# Fitting a two-helix minibinder to an isochorismatase-like protein

The surface this binder covers is mostly loops, with a few helical turns and a histidine on a strand. It offers a glycine-rich stretch, a hydrophobic patch and a polar loop carrying acidic side chains. It belongs to an isochorismatase-like domain-containing protein from Bacillales.

Target: MNALLVIDVQSGIVNGGDYKEELFLMEQVITDFKESNRPVIFIRHIDATEESPLNRSSIGSEIHPPFKDYSDYSIEKQTPSSFFQTELRQTLENLGVEHLFIIGFETEFCCMFTAIAAYDRGYKVTFIKDATGTTNTAESYDMQGLDIKRFVGTVLRWSSVIEVVNYAEYAEKYK

Starting binder, 65 residues: MRRPRLSFSERFAYRIALRLLKNLAKRAADSEDGRMSPRDAELYKAAERYARLYERKLRRLLRAQ

Here is the predicted structure of the unmutated complex.
Amino acid sequence: MNALLVIDVQSGIVNGGDYKEELFLMEQVITDFKESNRPVIFIRHIDATEESPLNRSSIGSEIHPPFKDYSDYSIEKQTPSSFFQTELRQTLENLGVEHLFIIGFETEFCCMFTAIAAYDRGYKVTFIKDATGTTNTAESYDMQGLDIKRFVGTVLRWSSVIEVVNYAEYAEKYK
Amino acid sequence: MRRPRLSFSERFAYRIALRLLKNLAKRAADSEDGRMSPRDAELYKAAERYARLYERKLRRLLRAQ
């Protein structure tokens, strides 16, 4: 059984930049899974601080409104890993899931951390690199010339234990 | 200087708040009437309040070192 993890695609994150291309590809993957009756699981990062734009009561914590009706399951997290102290593992076991597909935000944080945590728990993992986005830049990390998506994708692919694809490669193999 | 004891979630939310402040202000400046939508204004207010609270908390933690 294949399932899709849609990580942190929330109003507070999406409205912090221009992610039209990433969101378009994310929606393509989501609709592929919906049309084939494969589970789509949304992960929401929730900050317990009352005033936070990611607090549960803030509109910033809401799933990006164009994606709202796609959610079959919703899991809340407070750390980079979608597994740590969440219901995700139990949800996946109840569904009989063996293969996870990763999209969402942020490429080098919650997406990467979740991919590694999934591998460590025995799941096959496919990271759909161009259907991930990040609010960070080379300047954010003081690493002139850093291509964050390329770097993360390269590291994960070199591991030989996580599959890394762009959307076209994903669609050819798994759509 | 001793490293502040702020969680990943708090630091992540702060970065998100700063990005919202910048991007939503730009969106309003680029709009026809120079105004934020009600939804953008609500996000902006949350981001502004949180950034101020976070920076105040950080200053307190640094003084305690």

All structures and binding effects here come from computer models, and none is measured. Each design makes replacements in the parent, the best binder so far.

## Around the glycine-rich stretch

The first design changes leucine 20 to phenylalanine and alanine 46 to phenylalanine. Leu20 rests on target Gly12, Asn15 and Pro53, while Ala46 grazes the Pro53 loop. Following these replacements, the binder is predicted to bind far less tightly. No reliable bound arrangement emerges, perhaps because one or both rings lack room.

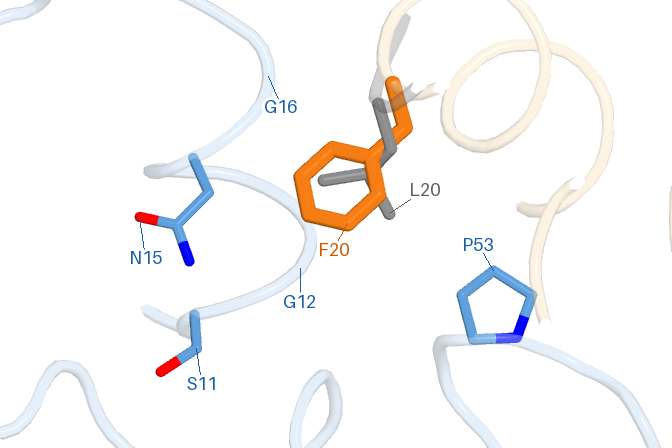
Leucine 20 to phenylalanine near target Gly12, Asn15 and Pro53, with the old side chain gray, the new one orange and target residues blue. Here and below, any dashes link polar atoms that lie close in one sampled model; the discussion ignores those that don't recur across predictions.

Next come alanine 13 to serine and arginine 19 to alanine. Ala13 touches target Asp47, and Arg19 hydrogen-bonds to target Thr135 and Asn136. The thing to know about this pair is that it strengthens the predicted interaction, making this the new parent. Ser13 hydrogen-bonds to target Asp47 and Ser52, which may outweigh losing Arg19's bonds and binder Arg15's salt bridge to target Glu106.

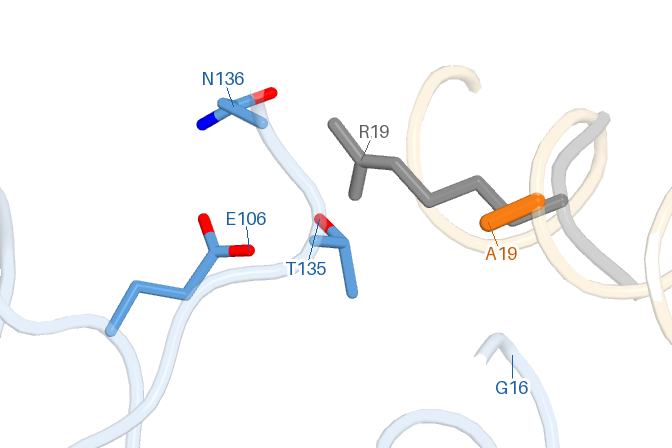
Arginine 19 to alanine beside target Gly16, Thr135 and Asn136.

Serine 9 to aspartate and leucine 20 to valine alter a hydrogen-bonding partner of target His45 and Gln78 and the packing against target Gly12 and Asn15. Here is the call: predicted binding is sharply down. Asp9 probably repels nearby target Asp47, and the shorter Val20 hardly reaches the surface.

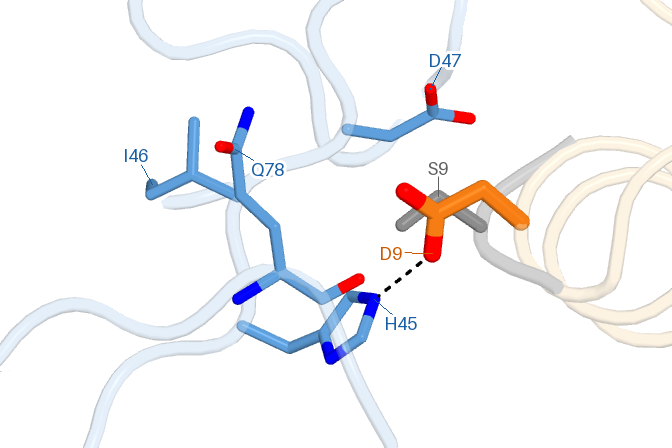
Serine 9 to aspartate beside target His45, Asp47 and Gln78.

Arginine 15 to histidine and leucine 20 to glutamate change a hydrogen bond to target Asn136 and that same packing. In the model, this variant looks like a much worse binder than the parent. His15 only brushes Asn136. Glu20 bonds to target Asn15, but binder Arg27 and Arg39 lose hydrogen bonds, suggesting a disturbed polar network.

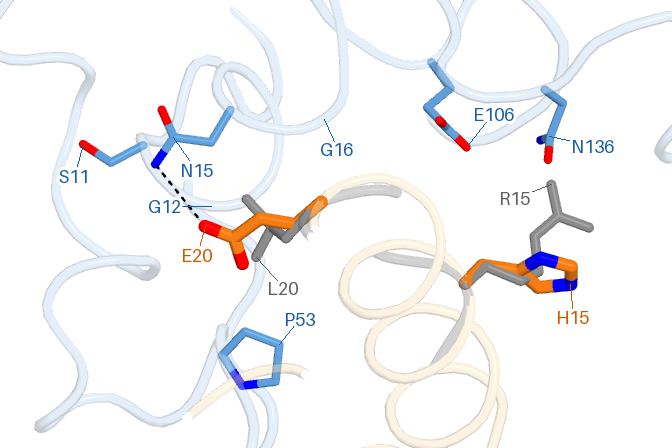
Leucine 20 to glutamate and arginine 15 to histidine, with target Asn15 and Asn136.

## Along the Glu51 loop

Alanine 17 to leucine, alanine 46 to tryptophan and arginine 49 to leucine come together. The alanines graze target Pro53 and Glu51 respectively, and Arg49 forms a salt bridge with Glu51. The trio leaves the predicted hold far looser. Trp46 reaches target Glu51, Ser52 and Ser58 but may crowd the loop, and the salt bridge disappears.

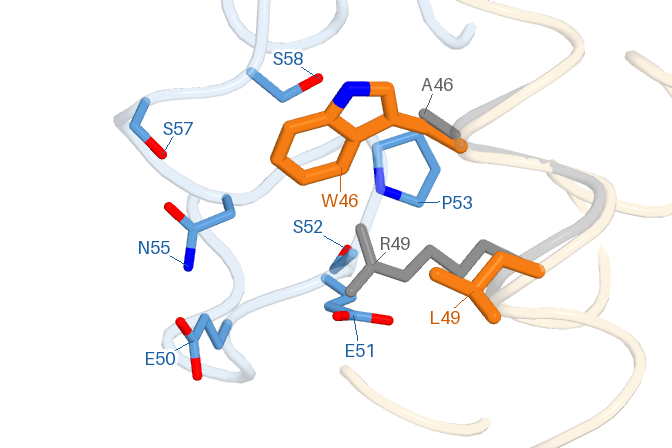
Alanine 46 to tryptophan and arginine 49 to leucine along target Glu51, Ser52 and Ser58.

Leucine 20 to alanine and glutamate 42 to aspartate shorten side chains touching target Gly12 and Asn15, and target Ile59, respectively. With these replacements, the binder is expected to bind less tightly. Ala20 scarcely meets the target and Asp42 makes no lasting contact, so lost packing is the likely cost.

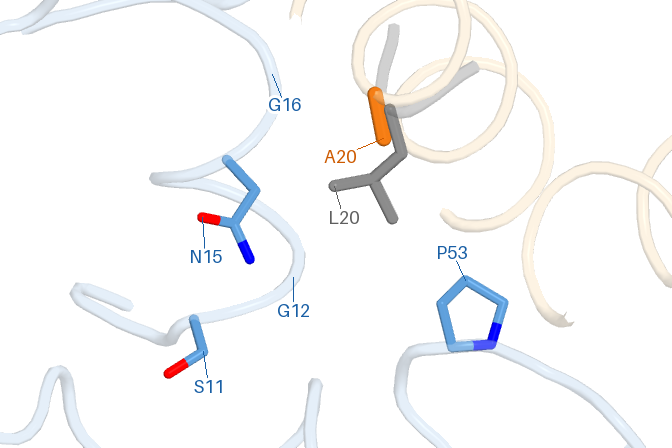
Leucine 20 to alanine near target Gly12, Asn15 and Gly16.

Now take glutamate 10 to glutamine, tyrosine 50 to methionine and leucine 53 to tryptophan. Glu10 skims target Asp47 and Thr49, Tyr50 lies on target Thr49 and Glu51 through Pro53, and Leu53 touches Glu51. The point about this set is that it strengthens the modelled interaction, so all three carry forward into the parent. Gln10 hydrogen-bonds to Thr49, Met50 keeps most of the tyrosine's contacts, and Trp53 covers Thr49 and Glu51. Removing a negative charge beside an acidic loop may also help, though no replacement can be credited alone.

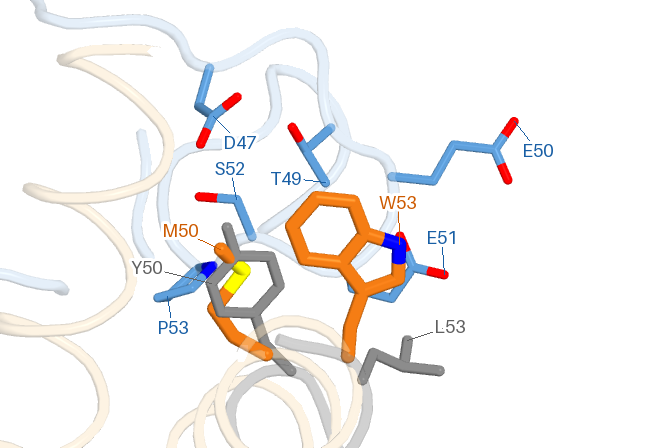
Tyrosine 50 to methionine and leucine 53 to tryptophan over target Thr49, Glu51 and Pro53.

## The face of the first helix

Phenylalanine 8 to lysine joins isoleucine 16 to tyrosine and leucine 20 to tyrosine. Phe8 sits in the patch formed by target His45, Thr79, Pro80, Phe109 and Cys110; Ile16 touches target Ile13, and Leu20 lies by target Gly12. This variant looks like a far worse binder in the prediction, with no dependable placement. A charge in the patch and bulk near the glycines are both plausible causes.

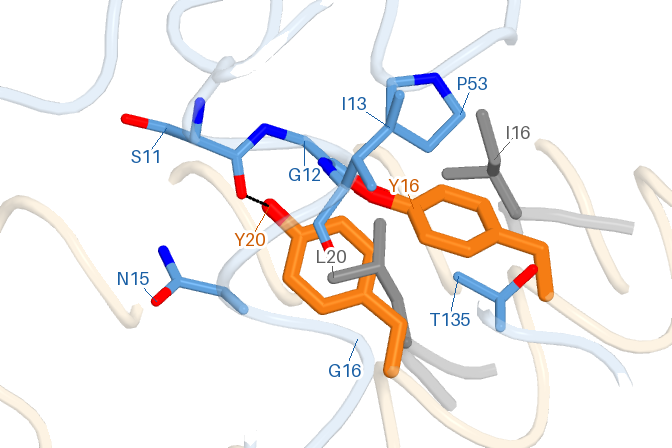
Leucine 20 to tyrosine and isoleucine 16 to tyrosine near target Gly12, Ile13 and Asn15.

Isoleucine 16 to valine and alanine 19 to serine alter contacts with target Ile13 and Gly16. They leave the predicted hold as it was, and the parent stays. Val16 trades Ile13 for target Gly12 and Pro53, apparently an even exchange, while Ser19 still touches Gly16.

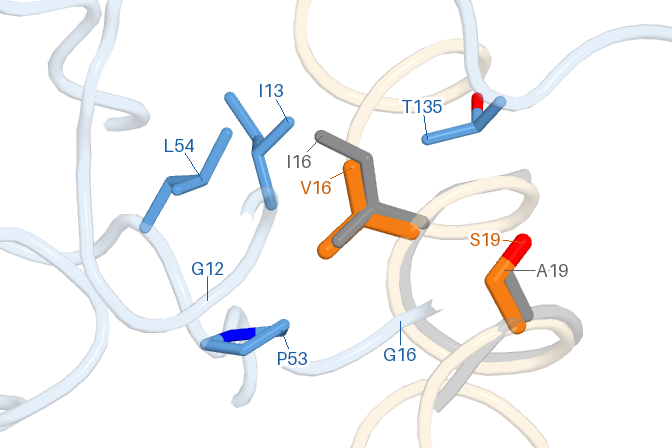
Isoleucine 16 to valine and alanine 19 to serine by target Gly12, Ile13 and Gly16.

Phenylalanine 12 to leucine is paired with alanine 19 to serine. Phe12 contacts target Ile13, His45, Leu54 and Glu106, and Ala19 target Gly16. Following these replacements, the binder is predicted to bind about as tightly as the parent. Leu12 keeps His45 and Leu54, which may be enough.

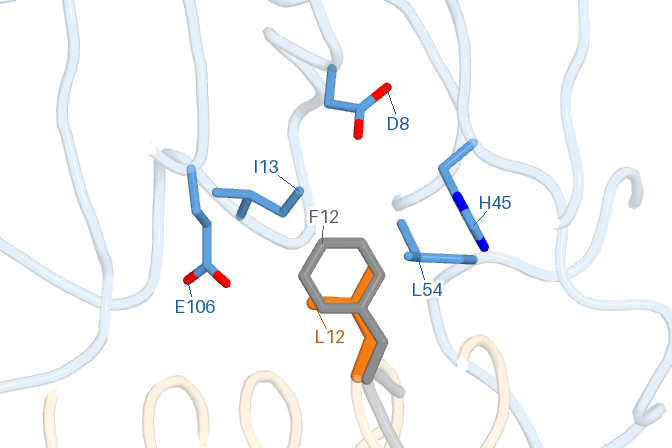
Phenylalanine 12 to leucine among target Ile13, His45 and Leu54.

## Across both helices

Serine 9 to histidine, arginine 15 to leucine and leucine 43 to histidine follow. Ser9 bonds to target His45 and Gln78, Arg15 brushes target Asn136, and Leu43 leans on target Asn15 and Ile59. The call here: computed binding is steeply down. His43 gains a bond to Asn15, but His9 loses the one to His45, and binder Phe8 loses part of its patch, possibly through crowding.

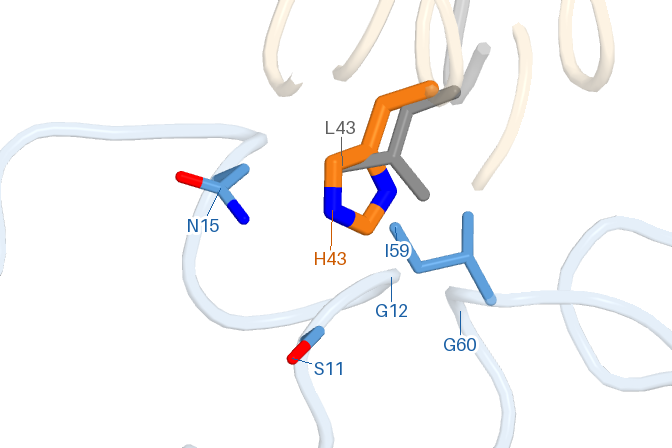
Leucine 43 to histidine near target Ser11, Asn15 and Ile59.

Isoleucine 16 to valine returns with arginine 39 to phenylalanine. Ile16 touches target Ile13; Arg39 bonds to target Ser11, rests on Ile59 and pairs with Glu62. What matters is that the predicted interaction is essentially left alone. Phe39 lies against Ser11 and Ile59, suggesting that packing can stand in for the salt bridge.

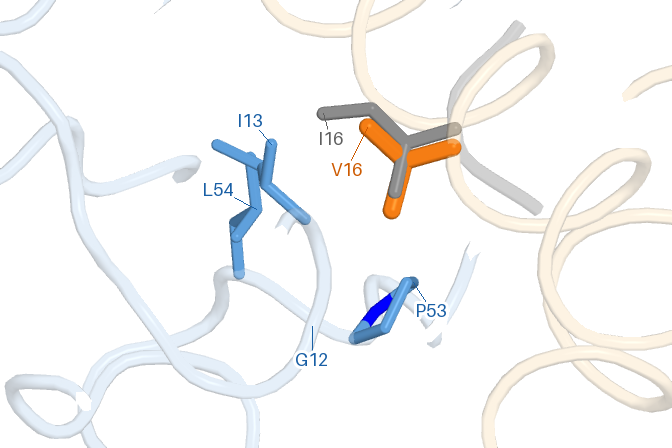
Isoleucine 16 to valine near target Gly12, Ile13 and Pro53.

Consider arginine 27 to lysine, alanine 46 to serine and arginine 60 to alanine. Arg27 bonds to target Asn15, Ala46 touches target Pro53, and Arg60 has no regular partner. As modelled, this variant looks neither better nor worse than the parent. Lys27 drops the bond and Ser46 only skims the loop, so neither contact seems essential.

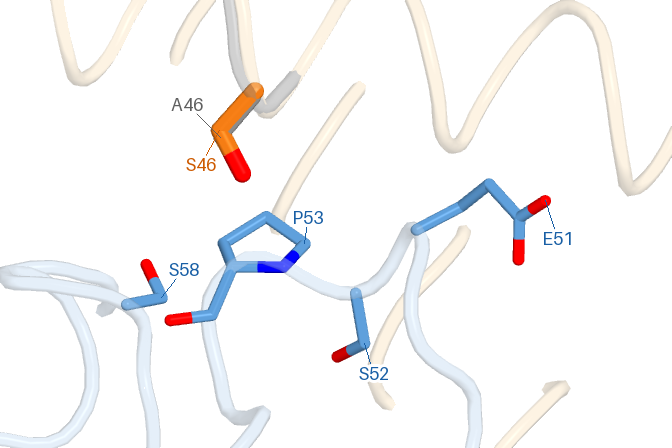
Alanine 46 to serine beside target Glu51, Pro53 and Ser58.

Alanine 19 to serine, alanine 46 to serine and alanine 64 to serine affect a contact with target Gly16, another with target Pro53 and a position off the interface. They leave the expected hold about the same. Ser19 keeps Gly16 and Ser46 grazes the loop; both are probably small enough to fit.

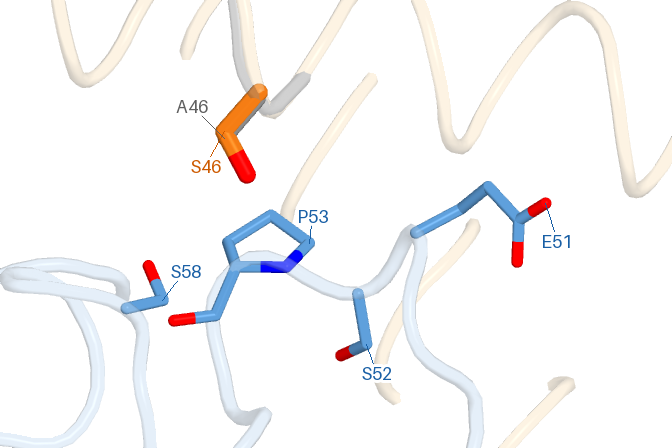
Alanine 46 to serine facing target Ser52 and Pro53.

Alanine 19 to arginine and arginine 39 to glycine change the residues facing target Gly16 and target Ser11, Ile59 and Glu62. After these replacements, the binder is predicted to bind far less tightly. It shifts, and neither new residue holds a contact. Since the starting binder accommodates Arg19, the flexible, helix-weakening glycine is the likelier cause, though it is not tested alone.

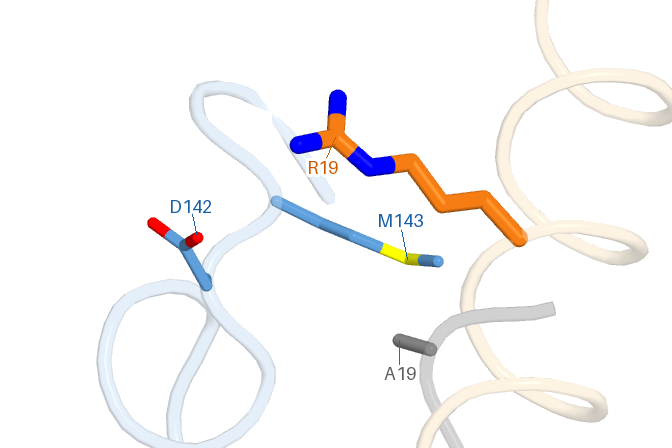
Alanine 19 to arginine near target Asp142 and Met143, with the old binder overlaid on the new pose.

## Around His45 and the hydrophobic patch

Phenylalanine 12 to leucine, isoleucine 16 to valine and alanine 46 to serine alter packing on target residues including His45, Ile13 and Pro53. The call: predicted binding is flat. Leu12 holds target His45 and Leu54 while Val16 and Ser46 touch Pro53, apparently preserving enough coverage.

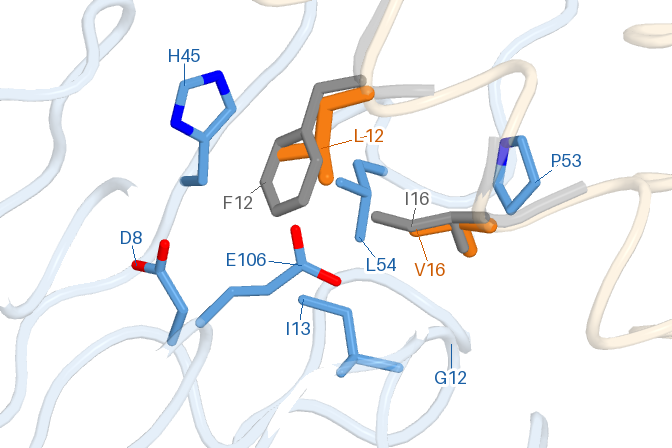
Phenylalanine 12 to leucine and isoleucine 16 to valine by target Ile13, His45 and Pro53.

Phenylalanine 8 to tryptophan, isoleucine 16 to valine and arginine 27 to lysine change the partners of the target's patch, Ile13 and Asn15. This variant looks on par with the parent in predicted binding. Trp8 touches the same residues as Phe8, so the patch seems to accept a larger ring.

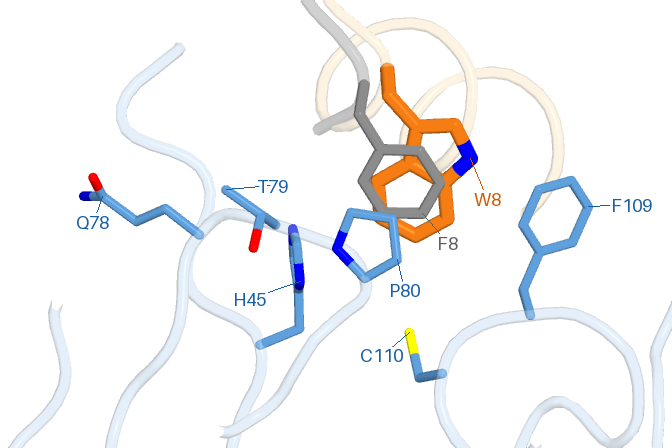
Phenylalanine 8 to tryptophan against target His45, Pro80 and Phe109.

Phenylalanine 12 to leucine, arginine 27 to lysine and alanine 46 to serine revisit contacts with target His45, Asn15 and Pro53. Together they leave the computed hold much as it was. Leu12 retains His45, and a new bond from binder Arg15 to target Asn136 may offset the one Lys27 loses.

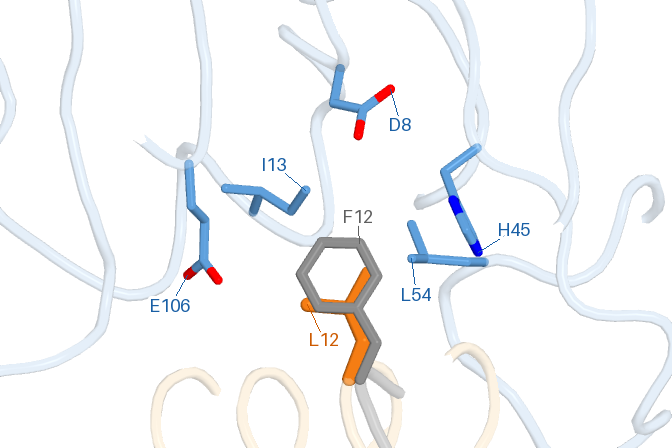
Phenylalanine 12 to leucine near target His45, Leu54 and Glu106.

Phenylalanine 8 to isoleucine, phenylalanine 12 to tryptophan and arginine 39 to proline change both rings on target His45 and the salt bridge to target Glu62. This binder is predicted to bind much less tightly. It moves, and none of the new residues keeps a stable contact. Poorer packing and a helix-disrupting proline could each contribute.

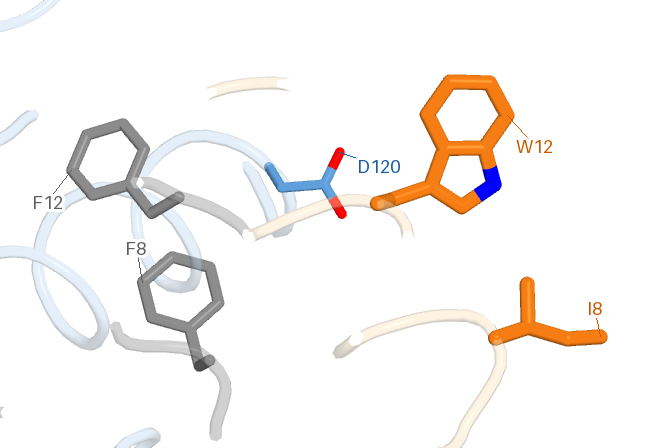
Phenylalanine 12 to tryptophan and phenylalanine 8 to isoleucine with target Asp120, the old binder overlaid on the new pose.

## The whole interface

The best design carries alanine 13 to serine, arginine 19 to alanine, glutamate 10 to glutamine, tyrosine 50 to methionine and leucine 53 to tryptophan. It is predicted to bind better than the start, with a confidently modelled interface.

Best design: MRRPRLSFSQRFSYRIALALLKNLAKRAADSEDGRMSPRDAELYKAAERMARWYERKLRRLLRAQ

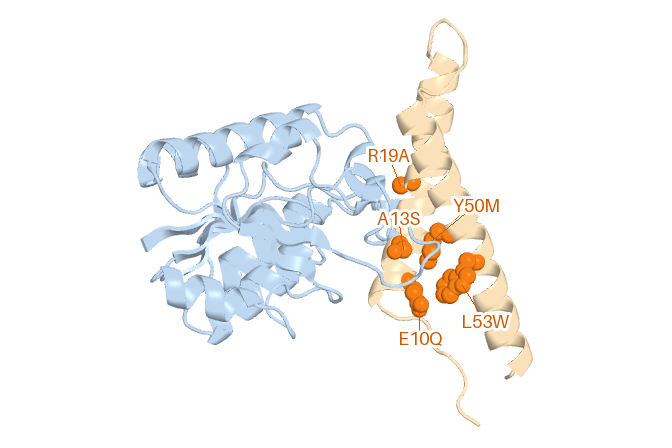
The whole complex, target pale blue and binder pale orange, with side chains that differ from the start as orange spheres.

The predictions favor a binder with an aromatic ring at position 8 for the hydrophobic patch, hydrophobic side chains at 12 and 16, and leucine at 20 against target Gly12 and Asn15. Every design replacing Leu20 fares worse, although always alongside other replacements. Toward target His45 and the acidic loop, they favor neutral hydrogen-bonding residues (Ser9, Gln10 and Ser13), with binder Met50 and Trp53 covering the loop. Small residues suit positions 19 and 46, and position 39 accepts arginine or phenylalanine reaching target Ile59.

The combined replacements argue against acids near target Asp47, lysine in the hydrophobic patch, large rings at binder positions 20 and 46, and glycine or proline at 39.